A nanobody against a DUF5615 family PIN-like protein

The site on this DUF5615 family PIN-like protein from Longimicrobium sp. posed a problem of mixed charge. Arginines and a lysine lay close to glutamates and an aspartate, with little nonpolar surface between them, so a charged binder side chain could meet a partner and a like charge in the same place. All structures here were computed, and each change in binding reflects how a structure prediction model rated that variant's interface, with nothing measured.

Target sequence: MRVLLDEQIDQRLRKRFGDEFEVRAVLEVGWAGLKNGALLRAAEREYDVFVTMDRGIPHQQNIPNFQLGIVVVRAKSNRFVDLSLLVPQIEAALRVSKPGTVVYASADGPA

Starting nanobody (VHH): QVQLQESGGGLVQPGGSLRLSCTASESLSNFKRMGWYRQISGKERELVARIFIAMDYKDYSDSVKGRFTITRDNTKNTVYLQMNSLKRGDTAVYYCNALRRLPGSSEDIWGQGTQVTVSS

Modelled complex:
């Protein structure tokens, strides 16, 4: 499963996921600064799931029209230590993600 | 270059069955998705069925749900379309399609097409 981390997510998090996940960051692939619509259109051709902290994306974009799963992370902050605590919940959300759907990852588990 | 080899088309009576095969020249893990499109004479090419490889998620057009089944065999780099309860309206050229992943991009690959004719 190939996963893209949004630019607000500390890209060190890439190394915290299990071997079943190939994780890349928006910053390392040169897509920083793309607007959400353009970013999702670029990501859907190459990636399976997009992981973000932007809770607005499900309301601003017609997610069912994308061939991309969306995982929205609900963390205390975007700091690496806070995101690292949620890696198990993010992995659980990744495993149930489907194209054109949104799954939330938080301390209470995926929703 | 990556190629898709299609097989399994032909002439069948209404209510009959056919199985289409599409074999890729490389591992299926290199594709985001594979599937079948069809072109009914005088119409635009339309989705029939597709599978998202890593997510193991299958998607069907409404016109074929419950009658057609997409499956895969990773060891043979092959995707199958089992077509049951065929109707005259299923007569079309069927095309295998794959979205190949590349570093920083992607490539749509199409098979040559295979004719399916449903006639009594």
């Amino acid at each position: 499963m190939r996963v893209l981390l949004d630019e607000q997510i500390d890209q060190r998090l890439r190394k915290r996921f299990g071997d079943e996940f190939e994780v890349r960051a928006v910053l390392e692939v040169g897509w920083a600064g793309l607007k959400n619509g353009a970013l999702l259109r670029a990501a859907e051709r190459e990636y399976d799931v997009f992981v973000t902290m932007d809770r607005g994306i499900p309301h601003q974009q017609n997610i069912p029209n994308f061939q991309l799963g969306i995982v929205v992370v609900r963390a205390k902050s975007n700091r690496f230590v806070d995101l690292s605590l949620l890696v198990p919940q993010i992995e659980a959300a990744l495993r149930v993600s489907k194209p054109g759907t949104v799954v939330y990852a938080s301390a209470d588990g995926p929703a | 270059q990556v190629q898709l080899q299609e097989s399994g088309g032909g002439l069948v009576q209404p209510g009959g069955s056919l199985r289409l095969s599409c074999t890729a020249s490389e591992s299926l893990s290199n594709f985001k998705r594979m599937g079948w499109y069809r072109q009914i004479s005088g119409k635009e090419r339309e989705l029939v069925a597709r599978i998202f490889i890593a997510m193991d998620y299958k998607d069907y057009s409404d016109s074929v749900k419950g009658r057609f089944t997409i499956t895969r065999d990773n060891t043979k780099n092959t995707v199958y379309l089992q077509m049951n309860s065929l109707k005259r309206g299923d007569t079309a050229v069927y095309y295998c399609n794959a979205l190949r992943r590349l570093p920083g991009s992607s490539e749509d690959i199409w098979g040559q097409g295979t004719q399916v004719t449903v006639s009594s």

Numbering runs sequentially along each chain and follows no antibody scheme. At the start, the binder's CDR1 used Lys32 and Arg33 to hydrogen-bond to the target around Glu44, Tyr47 and Gln67. CDR2 lay over target Gln67 and the Ser97 to Pro99 loop. CDR3 ran along the helix bearing target Arg45 and Glu46, with salt bridges from binder Arg101 to target Asp48 and from binder Asp108 to target Arg45. Each step mutated the reference, meaning the best design so far, and was compared with it.

Step 1. A54G/Y57M/E107Q decreased predicted affinity. In CDR2, Met57 rested on target Lys98 and Pro99 as tyrosine had, and Gly54, like alanine, only grazed target Met1 and Asp48. Position 107 in CDR3 had no lasting contact in either form. The visible losses lay elsewhere, around target Arg45, which lost its packing with binder Lys32 and its hydrogen bond from binder Ser106. The starting design remained the reference.

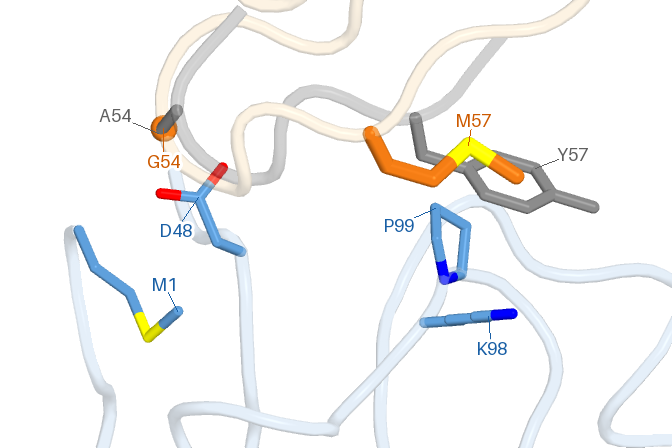
Y57M and A54G near target Met1, Asp48, Lys98 and Pro99, with old side chains in gray, new ones in orange and target residues in blue. These views use one predicted model apiece and draw its polar contacts as dashes; only those that persist from model to model count as bonds in the text.

Step 2. With F52Y/M55N/P103T, predicted affinity was essentially unchanged. Tyr52 kept the phenylalanine's contacts with target Gln67 and Pro99. Met55 had spread across target Asp48 and Ser97 to Pro99, whereas Asn55 hydrogen-bonded to the Ser97 backbone, perhaps trading packing for a polar contact of similar worth. Position 103 stayed peripheral, and binder Arg101 gained packing on target Glu46. The mutations were not kept.

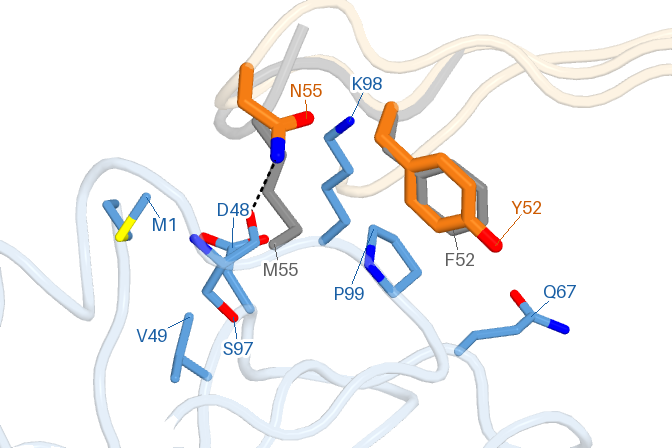
M55N and F52Y with target Asp48, Gln67, Ser97, Lys98 and Pro99.

Step 3. Predicted affinity fell with L99F/S105P, and the pair was dropped. In CDR3, Phe99 leaned on target Arg45 as leucine had, while position 105 went from brushing target Glu46 to brushing Arg45. Binder Lys32 lost its packing against target Glu44 and Arg45. A bulkier ring or a stiffer loop may have disturbed the fit along this helix.

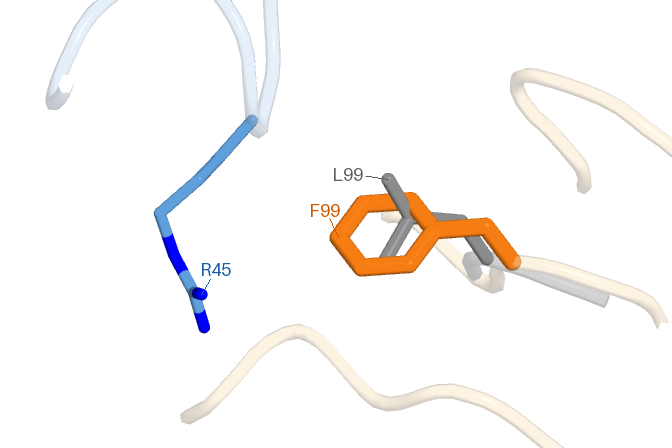
L99F beside target Arg45.

Step 4. Y57V/R101H also lowered predicted affinity and was set aside. Val57 reached target Pro99 but no longer Lys98. His101 still lay against target Arg2 and hydrogen-bonded to the Glu46 backbone, and it added a backbone bond to Arg2, but the salt bridge to Asp48 was gone. That loss may have outweighed the relief of removing a positive charge beside Arg2.

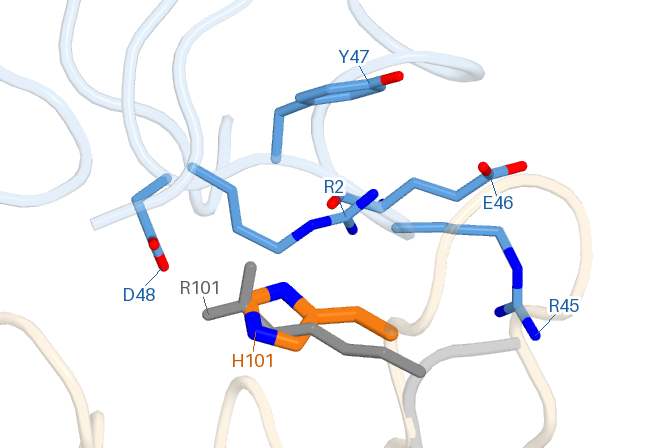
R101H among target Arg2, Glu46, Tyr47 and Asp48.

Step 5. S105G left predicted affinity about where it was. Serine had made only glancing contact with target Glu46, and glycine formed a backbone hydrogen bond to it. The serine side chain therefore seemed dispensable, though the new bond brought no clear gain. The reference did not change.

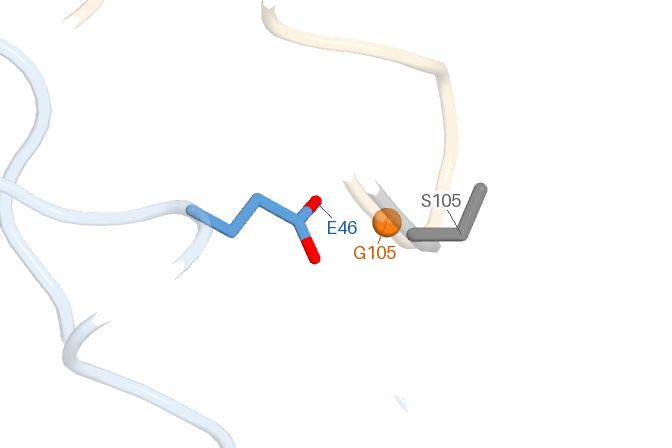
S105G next to target Glu46.

Step 6. Y57H increased predicted affinity and became the reference. Tyrosine had covered target Lys98 and Pro99, while the smaller histidine ring lay on Pro99 alone. The contacts did not explain the gain, especially as Val57 had touched the same residue in step 4. A compact, polar ring may suit this loop, but only the benefit of the mutation itself was isolated.

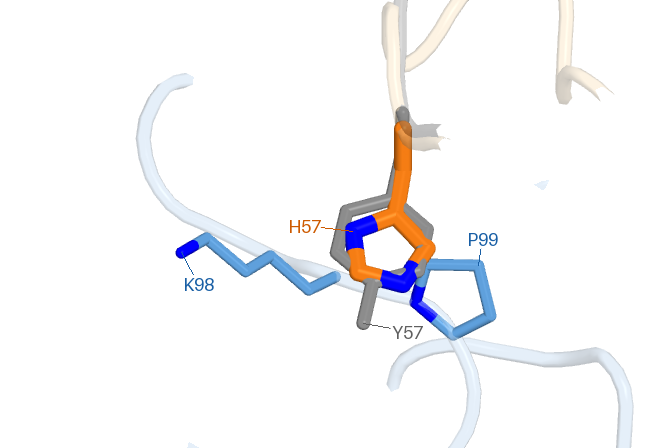
Y57H against target Lys98 and Pro99.

Step 7. Predicted affinity rose with P103E/G104Y, and both mutations were carried forward. Pro103 had scarcely reached target Glu46, whereas Glu103 hydrogen-bonded through its backbone to target Arg24. Tyr104 gave up the glycine's backbone bond to Glu46 and only skimmed the surface, but binder Leu102 gained a backbone bond to target Arg2. The CDR3 tip had apparently settled against the target strands carrying these arginines, an effect that could not be assigned to either mutation alone.

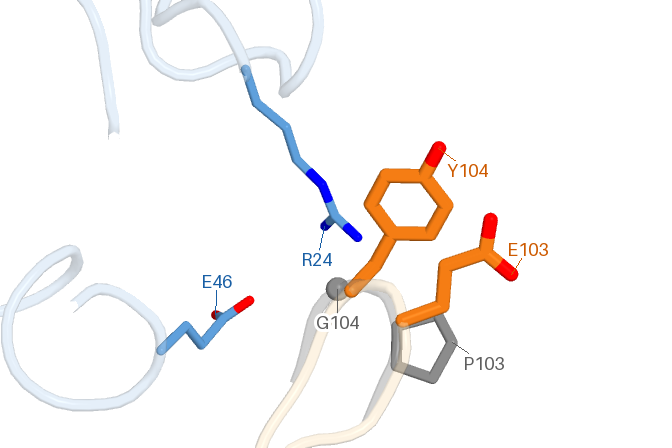
P103E and G104Y near target Arg24 and Glu46.

Step 8. R50K/A54P/S106V caused a large decrease in predicted affinity and was discarded. The model could not place the variant reliably, so its contacts were unknown. In the reference, binder Arg50 lay against target Gln67, Ala54 sat at the rim and Ser106 hydrogen-bonded to target Arg45. Shortening the arginine, constraining CDR2 with proline or adding a branched side chain beside Arg45 could each have contributed.

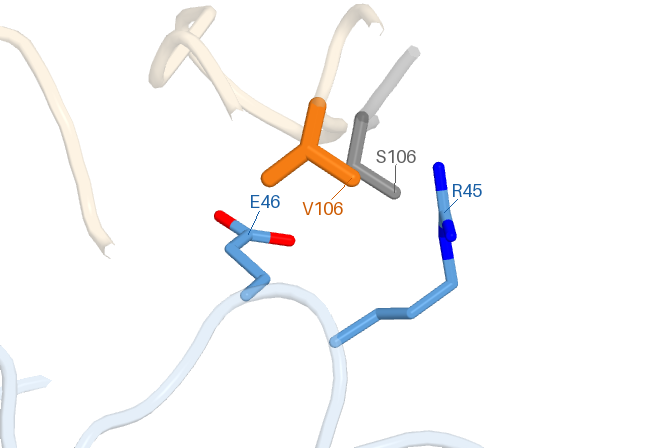
S106V near target Arg45 and Glu46.

Step 9. Predicted affinity dropped steeply for L102F/S106D/D108I, which was not kept. No dependable binding pose emerged. Isoleucine could not replace the salt bridge from Asp108 to target Arg45, and the aspartate introduced at 106, which also lay near target Glu46, evidently did not rescue the set. Phe102 altered the residue whose backbone had bonded to target Arg2.

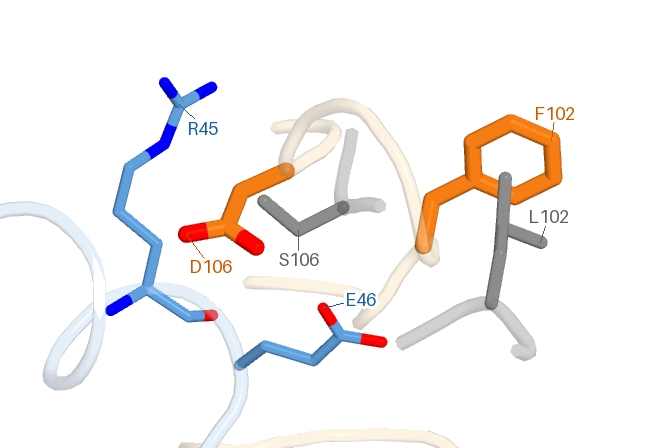
S106D and L102F, shown with target Arg45 and Glu46.

Step 10. R101N/S105A sharply reduced predicted affinity, leaving the reference in place. Asn101 hydrogen-bonded to target Arg2 but lost the arginine's contacts with Glu46 and Asp48. Ala105 lacked the backbone bond to Glu46 that Ser105 had by then acquired. The whole pose shifted, and the bond from binder Glu103 to target Arg24 broke, suggesting that these positions helped hold CDR3 in register.

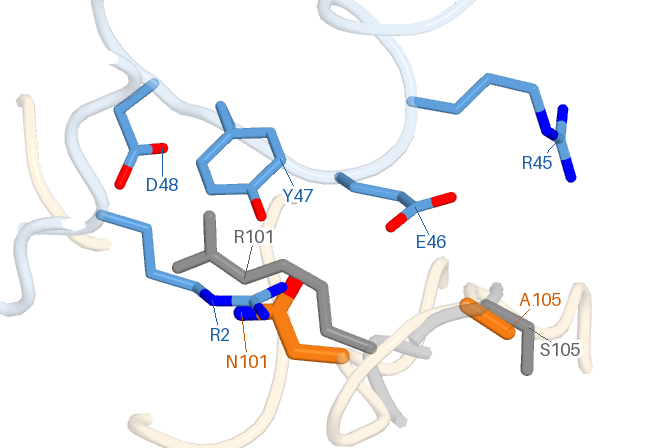
R101N and S105A with target Arg2, Arg45, Glu46 and Asp48.

Step 11. A large loss of predicted affinity followed A54H/R101A, and neither mutation was retained. His54 remained as marginal as alanine. Ala101 touched target Glu46 and made a backbone bond to Arg2, but lost the bond to the Glu46 backbone and the Asp48 salt bridge. Binder Glu103 gained a salt bridge to target Arg24 and Tyr104 met target Val29, while Lys32 and Leu102 lost contacts. Gains at the loop tip apparently could not make up for these losses.

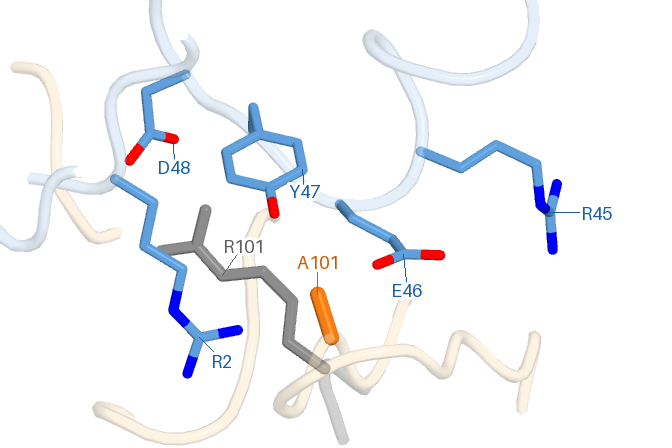
R101A facing target Arg2, Glu46 and Asp48.

Step 12. F52L/H57Y/L99D decreased predicted affinity greatly and was rejected. The binder's placement became uncertain. The set removed the Phe52 ring from target Gln67 and Pro99 and reversed step 6. It also put a carboxylate where Leu99 had lain against target Arg45. Although aspartate can pair with arginine, it offers much less nonpolar surface than leucine, which may have mattered here.

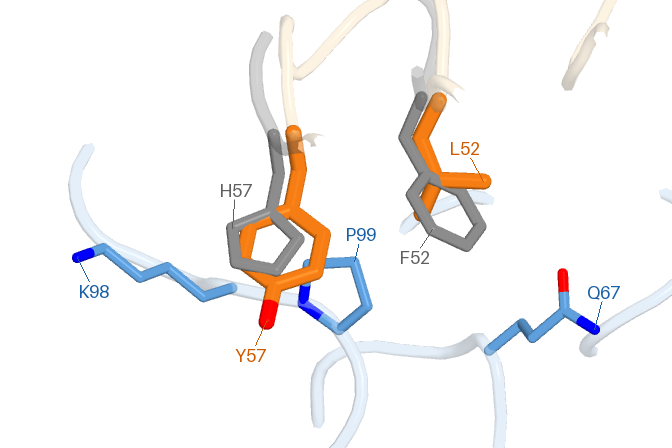
F52L and H57Y beside target Gln67, Lys98 and Pro99.

Step 13. With L99Y/L102H/S106A, predicted affinity fell far below that of the reference, which stood. Again there was no trustworthy pose. Leu99 and Ser106 had both contacted target Arg45, and the Leu102 backbone had bonded to target Arg2. As in step 3, an aromatic residue at 99 accompanied a loss, possibly through crowding, but neither step tested it alone.

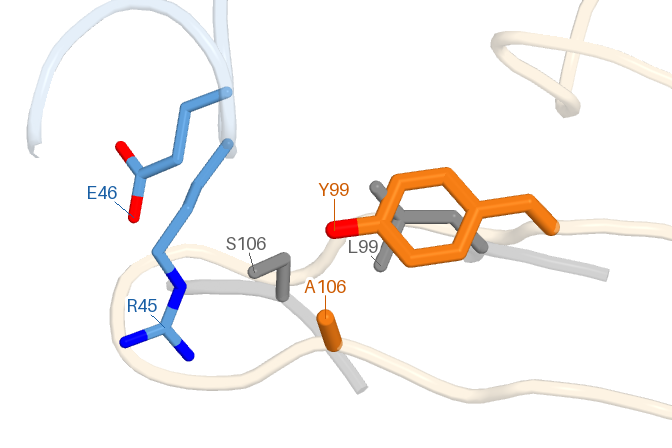
S106A and L99Y around target Arg45 and Glu46.

Step 14. R101I/Y104E brought a steep decline in predicted affinity and was dropped. Ile101 preserved the packing on target Arg2 and Glu46, but could supply neither the Asp48 salt bridge nor the side-chain bond to the Glu46 backbone. Glu104 placed a negative charge near Glu46 while hardly contacting it. Binder Leu102 and Ser105 lost their backbone bonds too. Nonpolar bulk at 101 did not appear to be enough.

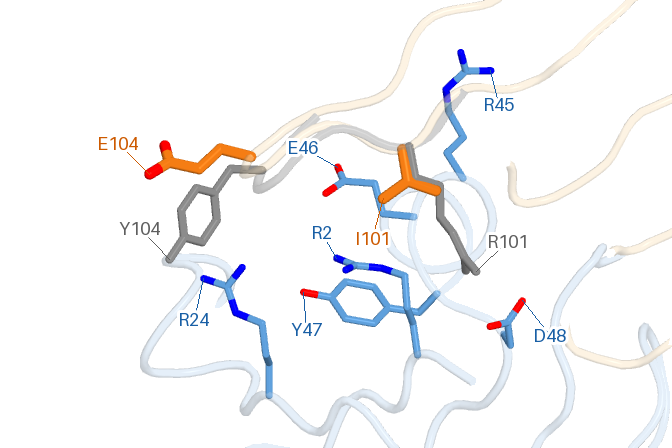
R101I and Y104E with target Arg2, Arg24, Glu46 and Asp48.

Step 15. D56N/S105G/S106A raised predicted affinity and became the reference. Asn56 in CDR2 lightly touched target Lys98, where aspartate had made no stable contact. Gly105 kept the backbone bond to target Glu46, and Ala106 stayed against target Arg45, now bonding through its backbone. Binder Lys32 lost some packing, but binder Arg33 no longer sat close to Arg45, which may have eased repulsion, although that separation had also accompanied losses in steps 1, 3 and 4. No single mutation could be credited. Still, Ala106 was tolerated here, pointing toward the other mutations as the trouble in step 13.

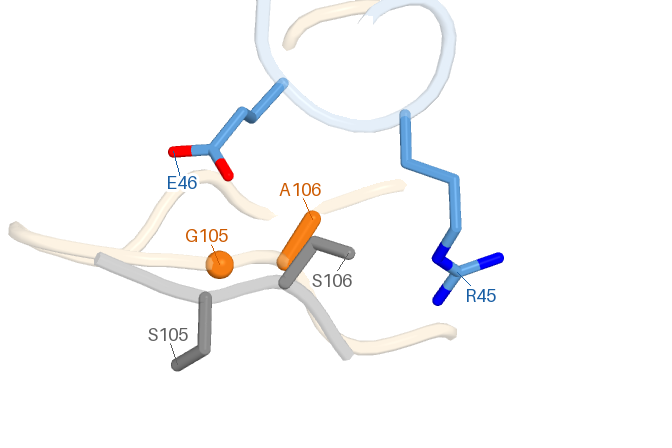
S106A and S105G along target Arg45 and Glu46.

Step 16. Predicted affinity decreased heavily with K32T/F52S, and the reference was retained. The model found no convincing pose. Lys32 had hydrogen-bonded to the backbone of target Glu44, Tyr47 and Gln67, an arrangement that threonine is probably too short to reproduce. Serine at 52 removed the ring covering target Gln67 and Pro99. Either loss could have undermined the interface.

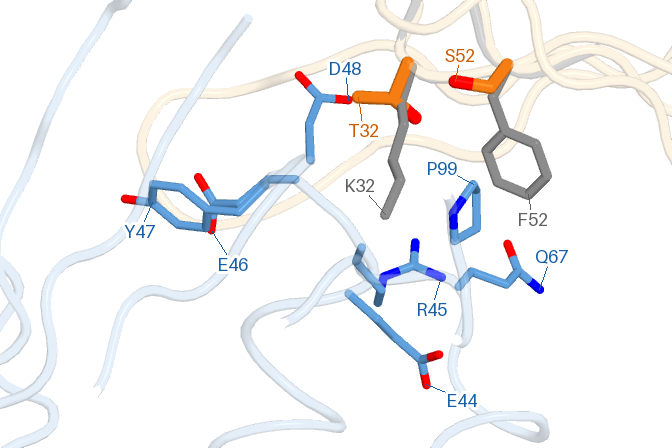
K32T and F52S, laid onto the earlier design's pose, with target Glu44, Tyr47, Gln67 and Pro99.

Step 17. R50H/A106L/D108S cut predicted affinity by a wide margin and was not adopted. His50 no longer held target Gln67, and Ser108 lost the salt bridge to target Arg45. Leu106 still touched Arg45, but without the backbone bond. Binder Leu99 also left Arg45, and the backbone bonds from Gly105 to target Glu46 and from Met55 to target Lys98 disappeared. Much of the damage thus centered on Arg45.

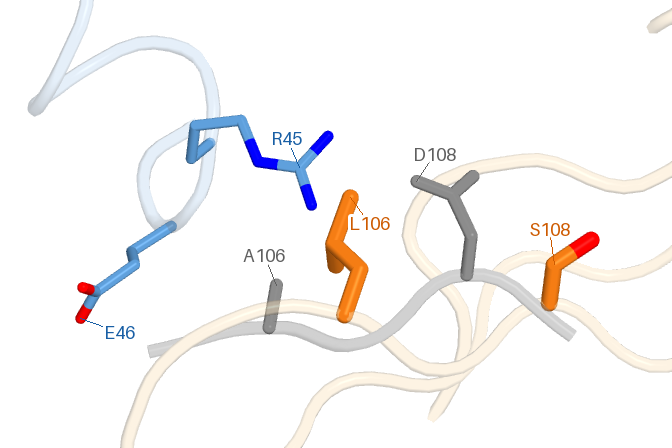
A106L and D108S near target Arg45 and Glu46.

Step 18. R100Y made no appreciable difference to predicted affinity and was not carried forward. Neither arginine nor tyrosine at this CDR3 position engaged the target consistently, which probably explains why so large a chemical change was tolerated between the contacting residues Leu99 and Arg101.

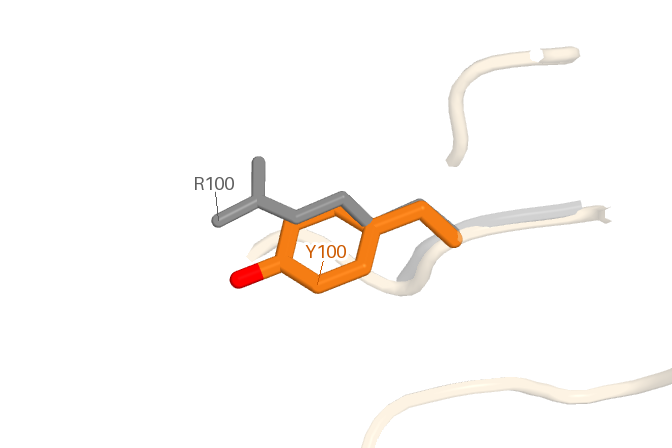
R100Y, with no target residue close enough to be drawn.

Step 19. For R101Q/G105K/A106Y, predicted affinity decreased drastically, and the reference stayed. The variant could not be positioned with confidence. Glutamine lacked the charge with which Arg101 had paired with target Asp48. Lysine and tyrosine added bulk where Gly105 and Ala106 had bonded through their backbones to target Glu46 and Arg45, and may have pushed the loop off the helix.

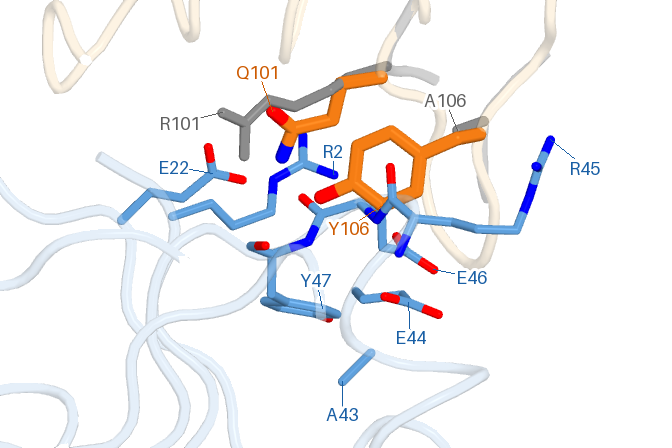
R101Q and A106Y, laid onto the earlier design's pose, with target Arg2, Glu44, Arg45 and Glu46.

The best design overall came from step 15 and carried D56N/Y57H/P103E/G104Y/S105G/S106A. Its predicted affinity was far above that of the starting nanobody, and its interface was modelled with confidence.

Final sequence: QVQLQESGGGLVQPGGSLRLSCTASESLSNFKRMGWYRQISGKERELVARIFIAMNHKDYSDSVKGRFTITRDNTKNTVYLQMNSLKRGDTAVYYCNALRRLEYGAEDIWGQGTQVTVSS

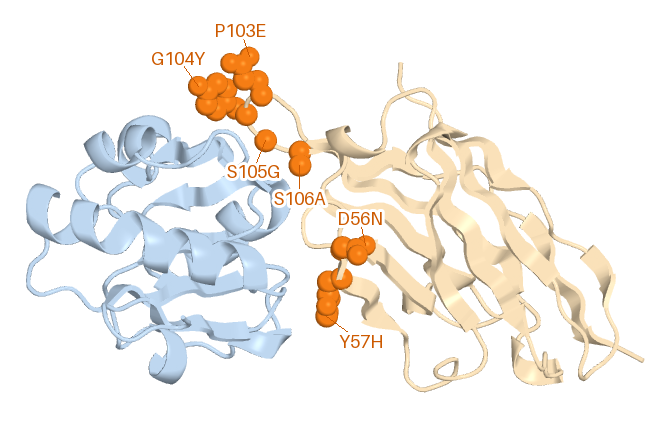
The final complex, with the target in pale blue, the binder in pale orange and side chains that differ from the start as orange spheres.

The predictions favored long, positively charged side chains at binder positions 101 and 32. Arg101 paired with target Asp48 and bonded to the Glu46 backbone despite the nearby Arg2, and every variant replacing it did worse, though each carried other mutations. Lys32 tied together the backbone of target Glu44, Tyr47 and Gln67. Around target Arg45, the favored combination was an acidic Asp108, an aliphatic Leu99 and small residues at 105 and 106 that let the binder's backbone approach the helix. At the CDR3 tip, Glu103 with Tyr104 was preferred, accompanied by backbone bonds to target Arg2 and Arg24.

Over target Gln67 and the Lys98 and Pro99 loop, the predictions favored keeping Arg50 and an aromatic ring at 52, with histidine at 57, which contacted both Lys98 and Pro99 in the final model. Positions 55 and 100 appeared more permissive. On evidence drawn from combined mutations, the changes to avoid were removing either salt bridge, shortening Lys32 or Arg50, losing the ring at 52, putting an aromatic or acidic residue at 99, and adding bulk at 105 or 106.